Q: The target is the archaeal large ribosomal subunit protein uL13.

Target sequence: MKVYDASEMILGRLASHVAKDALLGEDVVVVNCDAAIISGTRRLLFVNQKRRREKRGYPLAGVRIHRSADRFVRRAVRGMLPWTKTRGRESFKRVMCHIGVPKEFEGKDMIKVQSAHMEKLPNSKYVTIAQLMKDLGGKE

Starting minibinder sequence: GDEDDDEIIDEIFEPVDRYFDRKWEEADERIGEDGDDEEDLQIWFETLEVMGENFDDILVDAIARFRERRRRRRRQ

Co-folded model of the target and the binder:
């Protein structure tokens, strides 16, 4: 079993590494999914900033947990598996994703994928999945 | 809540899934009928590397299109 720390990881690169391990038969856990990043073009970051400046409809008091961030990451991994093959479908069953770090995985050695780290971006333009889901699902 | 977020994720990933499906179909054509596991795995891993490198750009485009569709509907 391998435990990946998704914090500060570029989602696509992270997900491809997770999918590879699952195809090799490893059980894979991904933690901190809410802190994974999407490397944005200026267009993604620009639209988020300007579009949201005006509206302040008051949502009900916001102890909202972005529980969908784990589903978002798992959805990305699903697409990177050969879904028409039994091996792909069985590999997906080996992938579990979590927001934050569940108690059972605290203290375990966690993998940070060097090639997926946000420091590899040519610029610092990115959003976290938590920020993205909040922006896209901000209805209340 | 949960159902609304799932719908948003599914809508965003619809065009992304078409990209993934195309890449896997291309890989499957290279594998042939019998599964020589070593050579087949190499092709799958090459496919994964390409998808991992291109994923974020494809996703950003899908999100932008999703936002534009919703913006247009609010003007109607």
């Amino acid at each position: 079993m391998k435990v990946y720390d998704a914090s500060e990881m570029i989602l696509g690169r992270l997900a491809s590494h997770v999918a590879k391990d699952a195809l090799l038969g490893e059980d894979v856990v991904v933690v901190n999914c809410d802190a994974a990043i999407i490397s944005g073009t200026r267009r993604l970051l620009f639209v988020n900033q300007k579009r949201r400046r005006e509206k302040r409809g008051y949502p009900l008091a916001g102890v909202r947990i972005h529980r969908s961030a784990d589903r978002f990451v798992r959805r990305a991994v699903r697409g990177m598996l050969p879904w028409t093959k039994t091996r792909g479908r069985e590999s997906f069953k080996r992938v579990m994703c979590h927001i934050g770090v569940p108690k059972e995985f605290e203290g375990k050695d966690m993998i940070k994928v060097q090639s997926a780290h946000m420091e590899k971006l040519p610029n610092s333009k990115y959003v976290t999945i938590a920020q993205l889901m909040k922006d896209l699902g901000g209805k209340e | 809540g949960d159902e609304d977020d799932d719908e948003i994720i599914d809508e965003i990933f619809e065009p992304v899934d078409r990209y993934f499906d195309r890449k896997w179909e291309e890989a499957d054509e290279r594998i042939g009928e019998d599964g020589d596991d070593e050579e087949d795995l190499q092709i799958w891993f090459e496919t994964l590397e390409v998808m991992g490198e291109n994923f974020d750009d494809i996703l950003v485009d899908a999100i932008a299109r999703f936002r534009e569709r919703r913006r247009r509907r609010r003007r109607q």

A: Every structure and outcome here is a prediction, and none comes from measurement.

Q: What does D2M/F13L/F45N do to the starting design?

A: Computed binding stays about the same, so the start is retained. Binder Met2 still lies against target Arg67 and Arg71, but trades aspartate's salt bridges for a hydrogen bond from its backbone to Arg71. Binder Leu13 keeps target Phe72 and Arg75 but loses Ala76, while binder Asn45 keeps target Lys20 but loses Leu24. Neither aromatic ring appears essential in this combination.

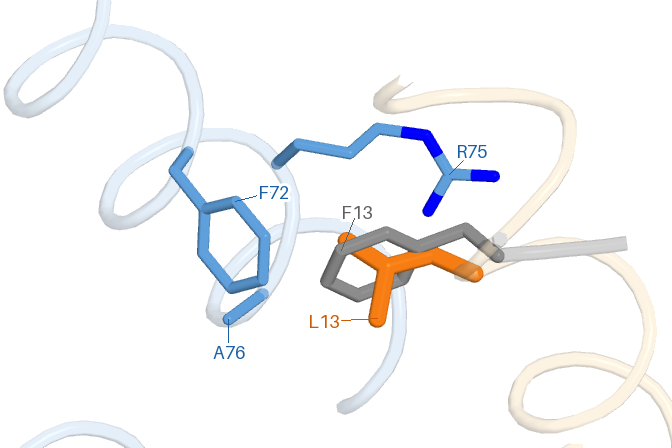
F13L beside target Phe72, Arg75 and Ala76, with the old side chain in gray, the new one in orange and target residues in blue. The close-ups each come from a single predicted structure, whose polar contacts are dashed; the text counts only contacts that most of the models share.

Q: What happens with I8W/F55G?

A: The modelled interaction gets weaker, and the pair is dropped. Phe55, in the binder's second helix, nestles against target Leu11, Gly12, Ala76 and Met80, all of which glycine gives up. In the first helix, Trp8 reaches target Met133 as well as Leu136. Uncovering a hydrophobic patch and placing flexible glycine in a helix are the likelier costs, though the substitutions are not separated.

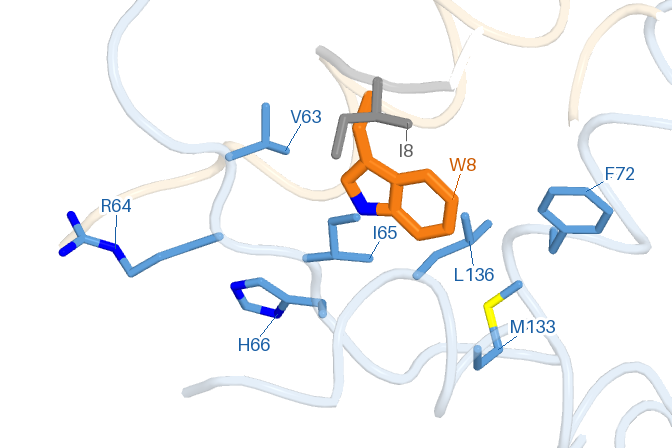
I8W with nearby target residues, including Phe72, Met133 and Leu136.

Q: How does I9A/L41I/F55Y fare?

A: Computed binding goes down, so the start stays. Binder Ile9 fits among target Arg71, Phe72, Arg75 and Met133, whereas the short alanine holds none of them. Binder Tyr55 keeps three of phenylalanine's partners but loses target Leu11, and binder Ile41 settles against target Arg87. Lost packing at position 9 could be responsible, as could a polar hydroxyl in the greasy site around position 55.

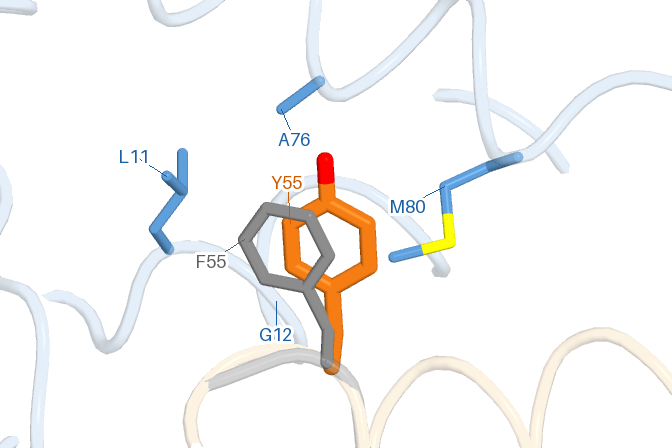
F55Y among target Leu11, Gly12, Ala76 and Met80.

Q: And D2S/D10Y/R71N?

A: The modelled interaction is essentially unchanged, and nothing is carried forward. Binder Ser2 gives up the salt bridges to target Arg67 and Arg71, and binder Tyr10 loses the one to target Arg75. The binder's own Arg71 only grazes target Val47, so asparagine has little to lose. These charge pairs seem dispensable, perhaps because water competes well for surface charges.

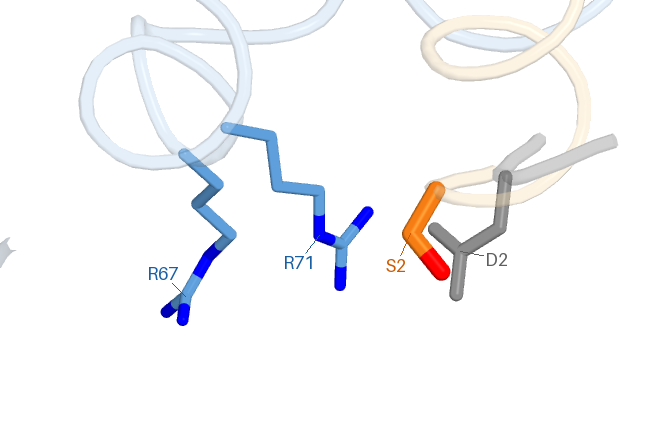
D2S next to target Arg67 and Arg71.

Q: What comes of D61Q/A64D?

A: Computed binding holds level, leaving the start in place. On the binder's second helix, neutral Gln61 loses the salt bridge to target Arg43. Binder Ala64 only brushes that arginine, while Asp64 rests against target Leu44. The loss and gain may cancel, or both may matter little.

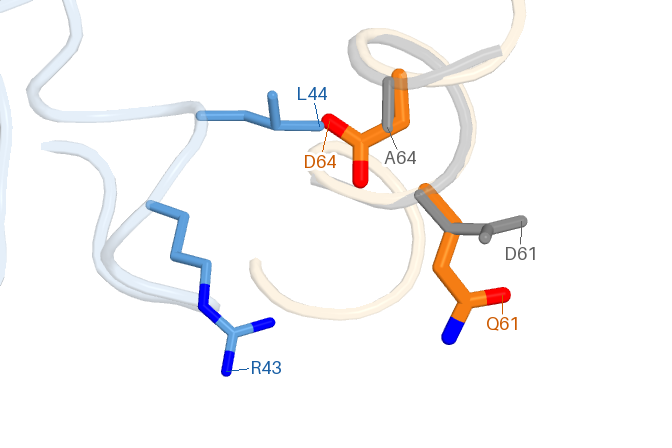
D61Q and A64D near target Arg43 and Leu44.

Q: What is the effect of F13Q/D56H?

A: This step makes the modelled interaction weaker and is not kept. Binder Asp56 hydrogen-bonds to the backbone of target Gly12 and Ser39 and touches Ile38, whereas histidine merely leans on Ser39. A small carboxylate is well suited to accepting backbone hydrogen bonds, so its loss is a plausible cause. Binder Gln13 may contribute too, since it gives up aromatic packing with target Phe72, although it gains hydrogen bonds to the backbone of Phe72 and Ala76.

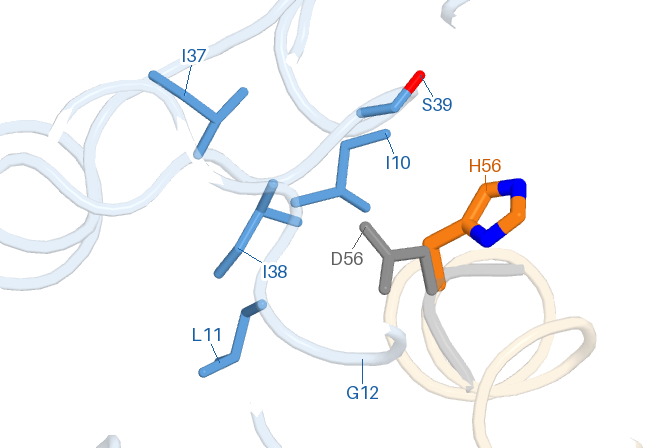
D56H with target residues including Gly12, Ile38 and Ser39.

Q: What about L48I/D57N?

A: Computed binding goes up, making this the best design so far. In the binder's second helix, Ile48 keeps leucine's contacts with target Ala19, Lys20 and Met80 and adds Ser16. Nearby, binder Phe45 gains target Leu23. Binder Asn57 sheds a negative charge and a faint contact with target Thr41. Isoleucine, branched closer to the backbone, may fit this surface more snugly, but the gain belongs to the pair.

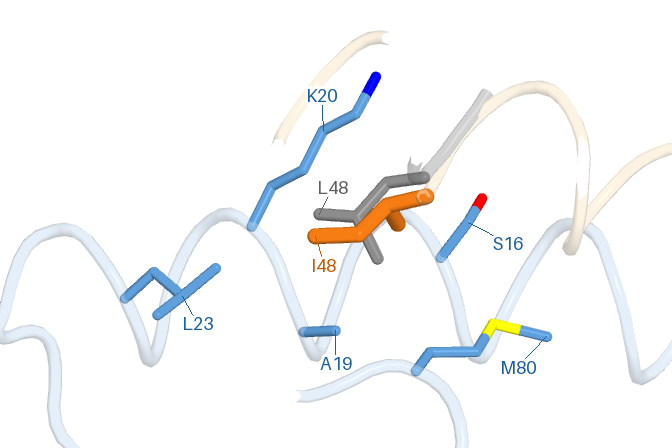
L48I among target Ser16, Ala19, Lys20, Leu23 and Met80.

Q: What does Y19W/E49D do on that background?

A: There is no real change in computed binding, and neither substitution is adopted. Binder position 19 has no lasting contact with the target as tyrosine or tryptophan. Binder Asp49 forms a salt bridge with target Lys20, which Glu49 only skims in the best design so far, but the new pairing brings no evident benefit.

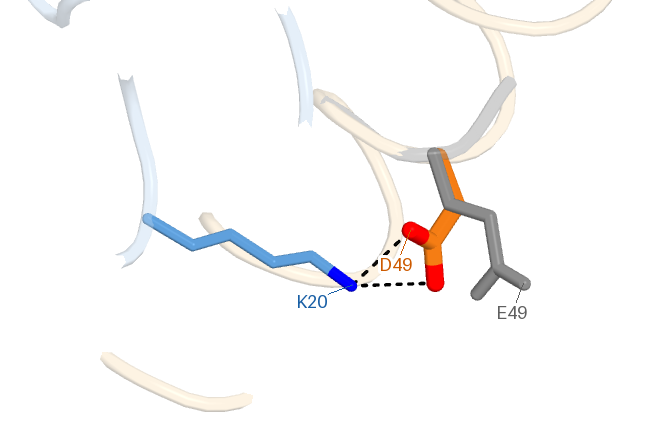
E49D beside target Lys20.

Q: And D36S/E49D?

A: The modelled interaction again stays level, so this pair is also set aside. Ser36, in a binder loop, loses aspartate's marginal contact with target Arg87, and binder Asp49 once more pairs with target Lys20. Two steps with the same bridge and the same result suggest that shortening this acid adds little.

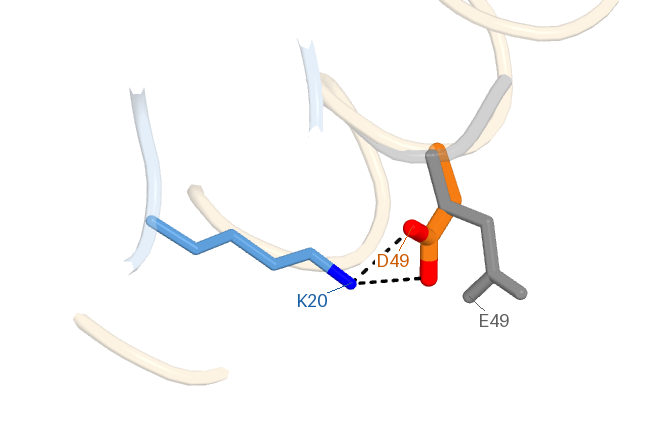
E49D and the target's Lys20.

Q: How does I8V/I31L compare?

A: Computed binding is much the same, and the best design so far stands. One carbon smaller than isoleucine, binder Val8 hardly reaches target Leu136. Farther along the first helix, Leu31 picks up only a glancing contact with target Lys85. Close packing at position 8 does not seem critical.

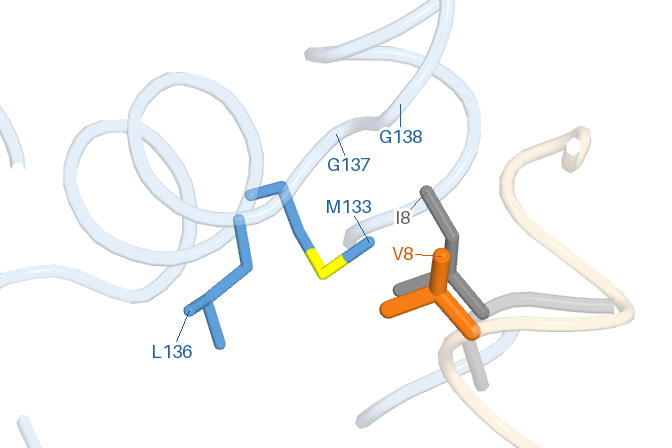
I8V near target Met133, Leu136, Gly137 and Gly138.

Q: What follows from F20M/W24F?

A: The modelled interaction keeps about the same strength, and the substitutions are left behind. Binder Met20 stays against target Gly79 but loses Met80. Binder Phe24 lacks tryptophan's ring NH and loses the hydrogen bonds to the backbone of target Gly79 and Leu81, yet still covers Met80, Leu81 and Pro82. That aromatic cover may matter more than the hydrogen bonds.

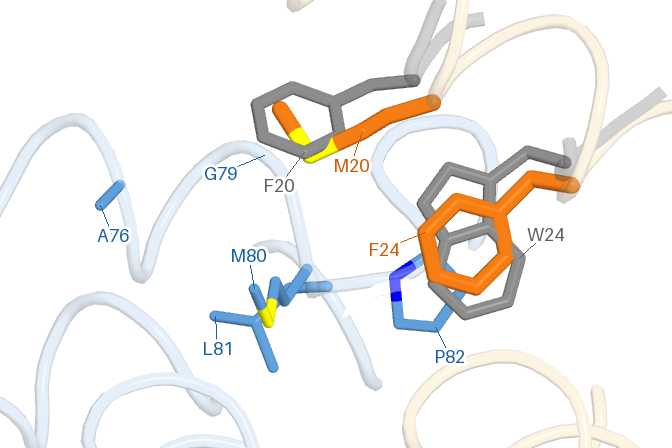
F20M and W24F with target Ala76, Gly79, Met80, Leu81 and Pro82.

Q: Where does I48E/F55T/F66L lead?

A: Computed binding goes down, and all three are discarded. Of isoleucine's four target partners, binder Glu48 retains only Ala19. The small Thr55 keeps target Gly12 and Met80 but loses Leu11 and Ala76, while binder Leu66 still meets target Leu136. The likely trouble is that two broad hydrophobic contacts shrink and turn polar at once, though their shares cannot be told apart.

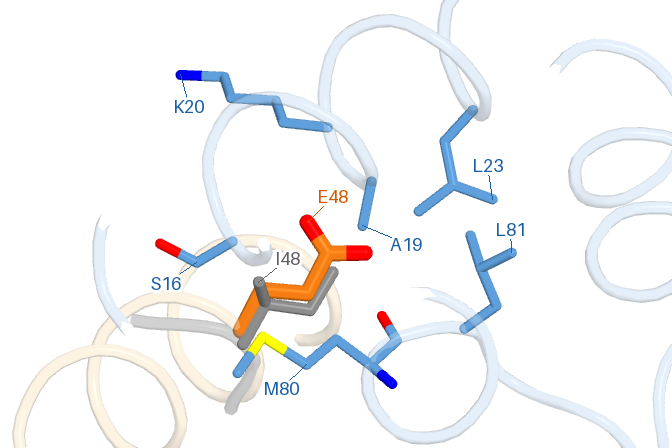
I48E with target residues including Ser16, Ala19, Lys20 and Met80.

Q: What happens with E3D/L59F/F66P?

A: The modelled interaction gets far weaker, so this step is rejected. Binder Pro66 loses phenylalanine's contact with target Leu136, and proline, lacking a backbone NH, may distort the second helix. Binder Phe59 keeps target Ile38 and Phe72 and adds Leu132, but its bulk could displace neighbors. Binder Asp3 only grazes target Arg71.

Elsewhere, binder Ile8 loses target Leu136, binder Ile9 loses target Met133, and binder Asp56 loses its hydrogen bond to target Gly12. Such scattered losses suggest a wider disturbance, with proline a reasonable but unproven cause.

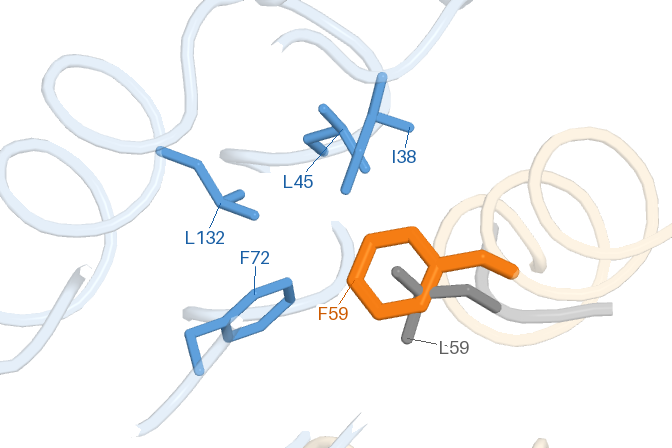
L59F among target Ile38, Leu45, Phe72 and Leu132.

Q: How does E3L/E25R/D40E fare?

A: The modelled interaction gets stronger, and this becomes the best design so far. The contacts do not explain why. Binder positions 3, in the opening loop, and 25, in the first helix, have no stable target partner before or after, and Glu40 in the second helix just brushes target Lys85. The acidic binder becomes less negative overall, but any benefit from that is conjecture.

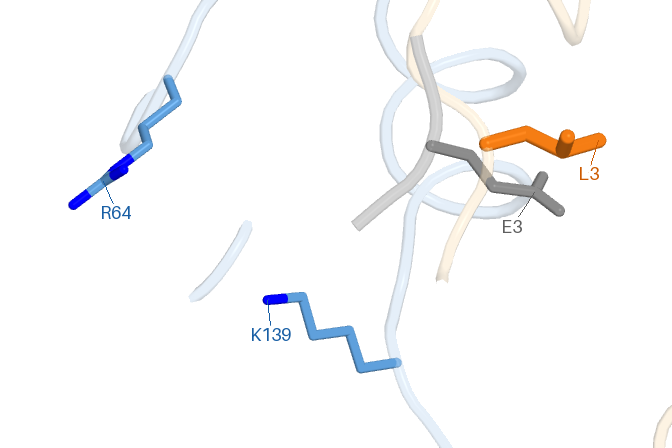
E3L with target Arg64 and Lys139.

Q: What does F45L/R70D do to that design?

A: Computed binding remains about where it is, and the pair is not taken up. Binder Leu45 keeps target Lys20 but loses Leu23 and Leu24. Binder Leu41 now covers both, which may compensate. Binder Asp70 loses arginine's hydrogen bond to the backbone of target Leu136, and the salt bridge from binder Glu53 to target Arg13 also disappears, with no apparent net cost.

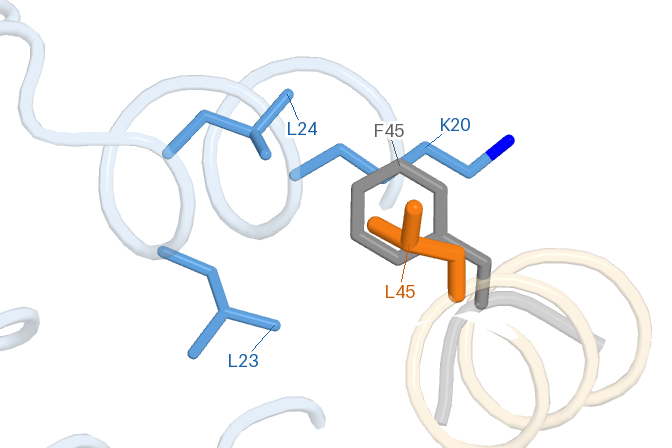
F45L beside target Lys20, Leu23 and Leu24.

Q: And D2G/V60A?

A: The modelled interaction shows no clear change, so neither is kept. Binder Asp2 by now rests on target Lys139, which glycine scarcely reaches. Binder Val60 only skims target Ile38, Ser39 and Gly40, and alanine is similarly loose against target Ser39 and Leu45. Both positions appear peripheral.

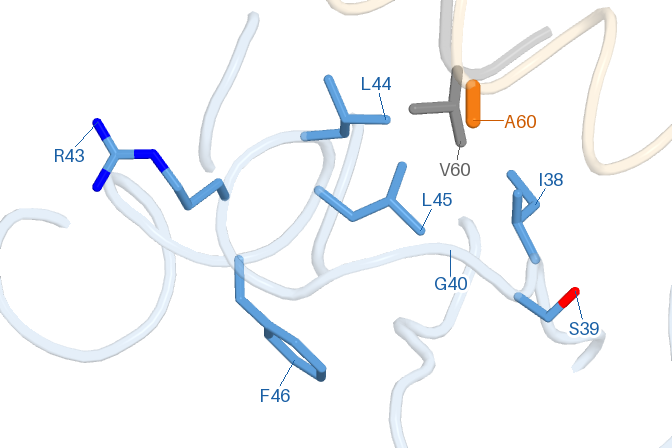
V60A with target residues including Ile38, Ser39, Gly40 and Leu45.

Q: Which design is best overall?

A: It is the one carrying L48I/D57N together with E3L/E25R/D40E. Its computed binding is up from the start, and its interface is predicted with confidence.

Final sequence: GDLDDDEIIDEIFEPVDRYFDRKWREADERIGEDGDDEEELQIWFETIEVMGENFDNILVDAIARFRERRRRRRRQ

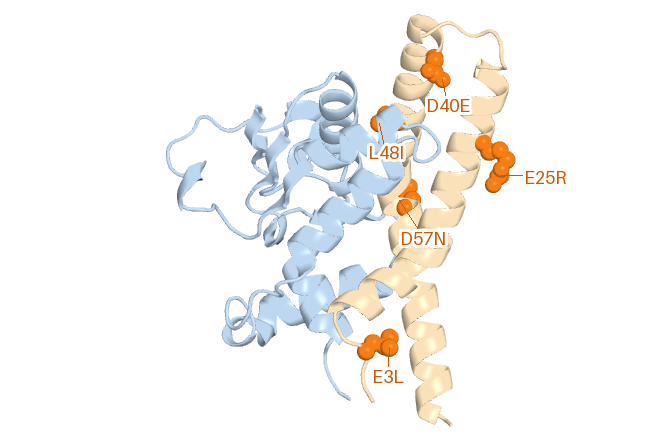
The whole final complex, with the target in pale blue, the binder in pale orange and side chains that differ from the start as orange spheres.

Q: What does this target want from a binder?

A: The predictions favor well-fitted hydrophobic side chains, although every step combines substitutions, so each position's role is an inference. Around target Met80, they favor binder Phe55, whose replacement by glycine, tyrosine or threonine always accompanies weaker computed binding, and binder Ile48. Around target Phe72, they favor keeping binder Ile9 and Leu59, with phenylalanine or leucine at 13. Binder Asp56 seems worth preserving for its hydrogen bonds to the target backbone, and binder Phe66 for covering target Leu136. Either tryptophan or phenylalanine serves at binder position 24.

Adding or removing surface salt bridges makes little predicted difference, and binder positions 2 and 45 tolerate varied side chains. Positions with hardly any target contact can still raise computed binding. The changes to avoid, by these predictions, are making the central hydrophobic residues tiny or polar, giving up the backbone hydrogen bonds of binder Asp56, and putting proline into the second helix alongside extra bulk at position 59.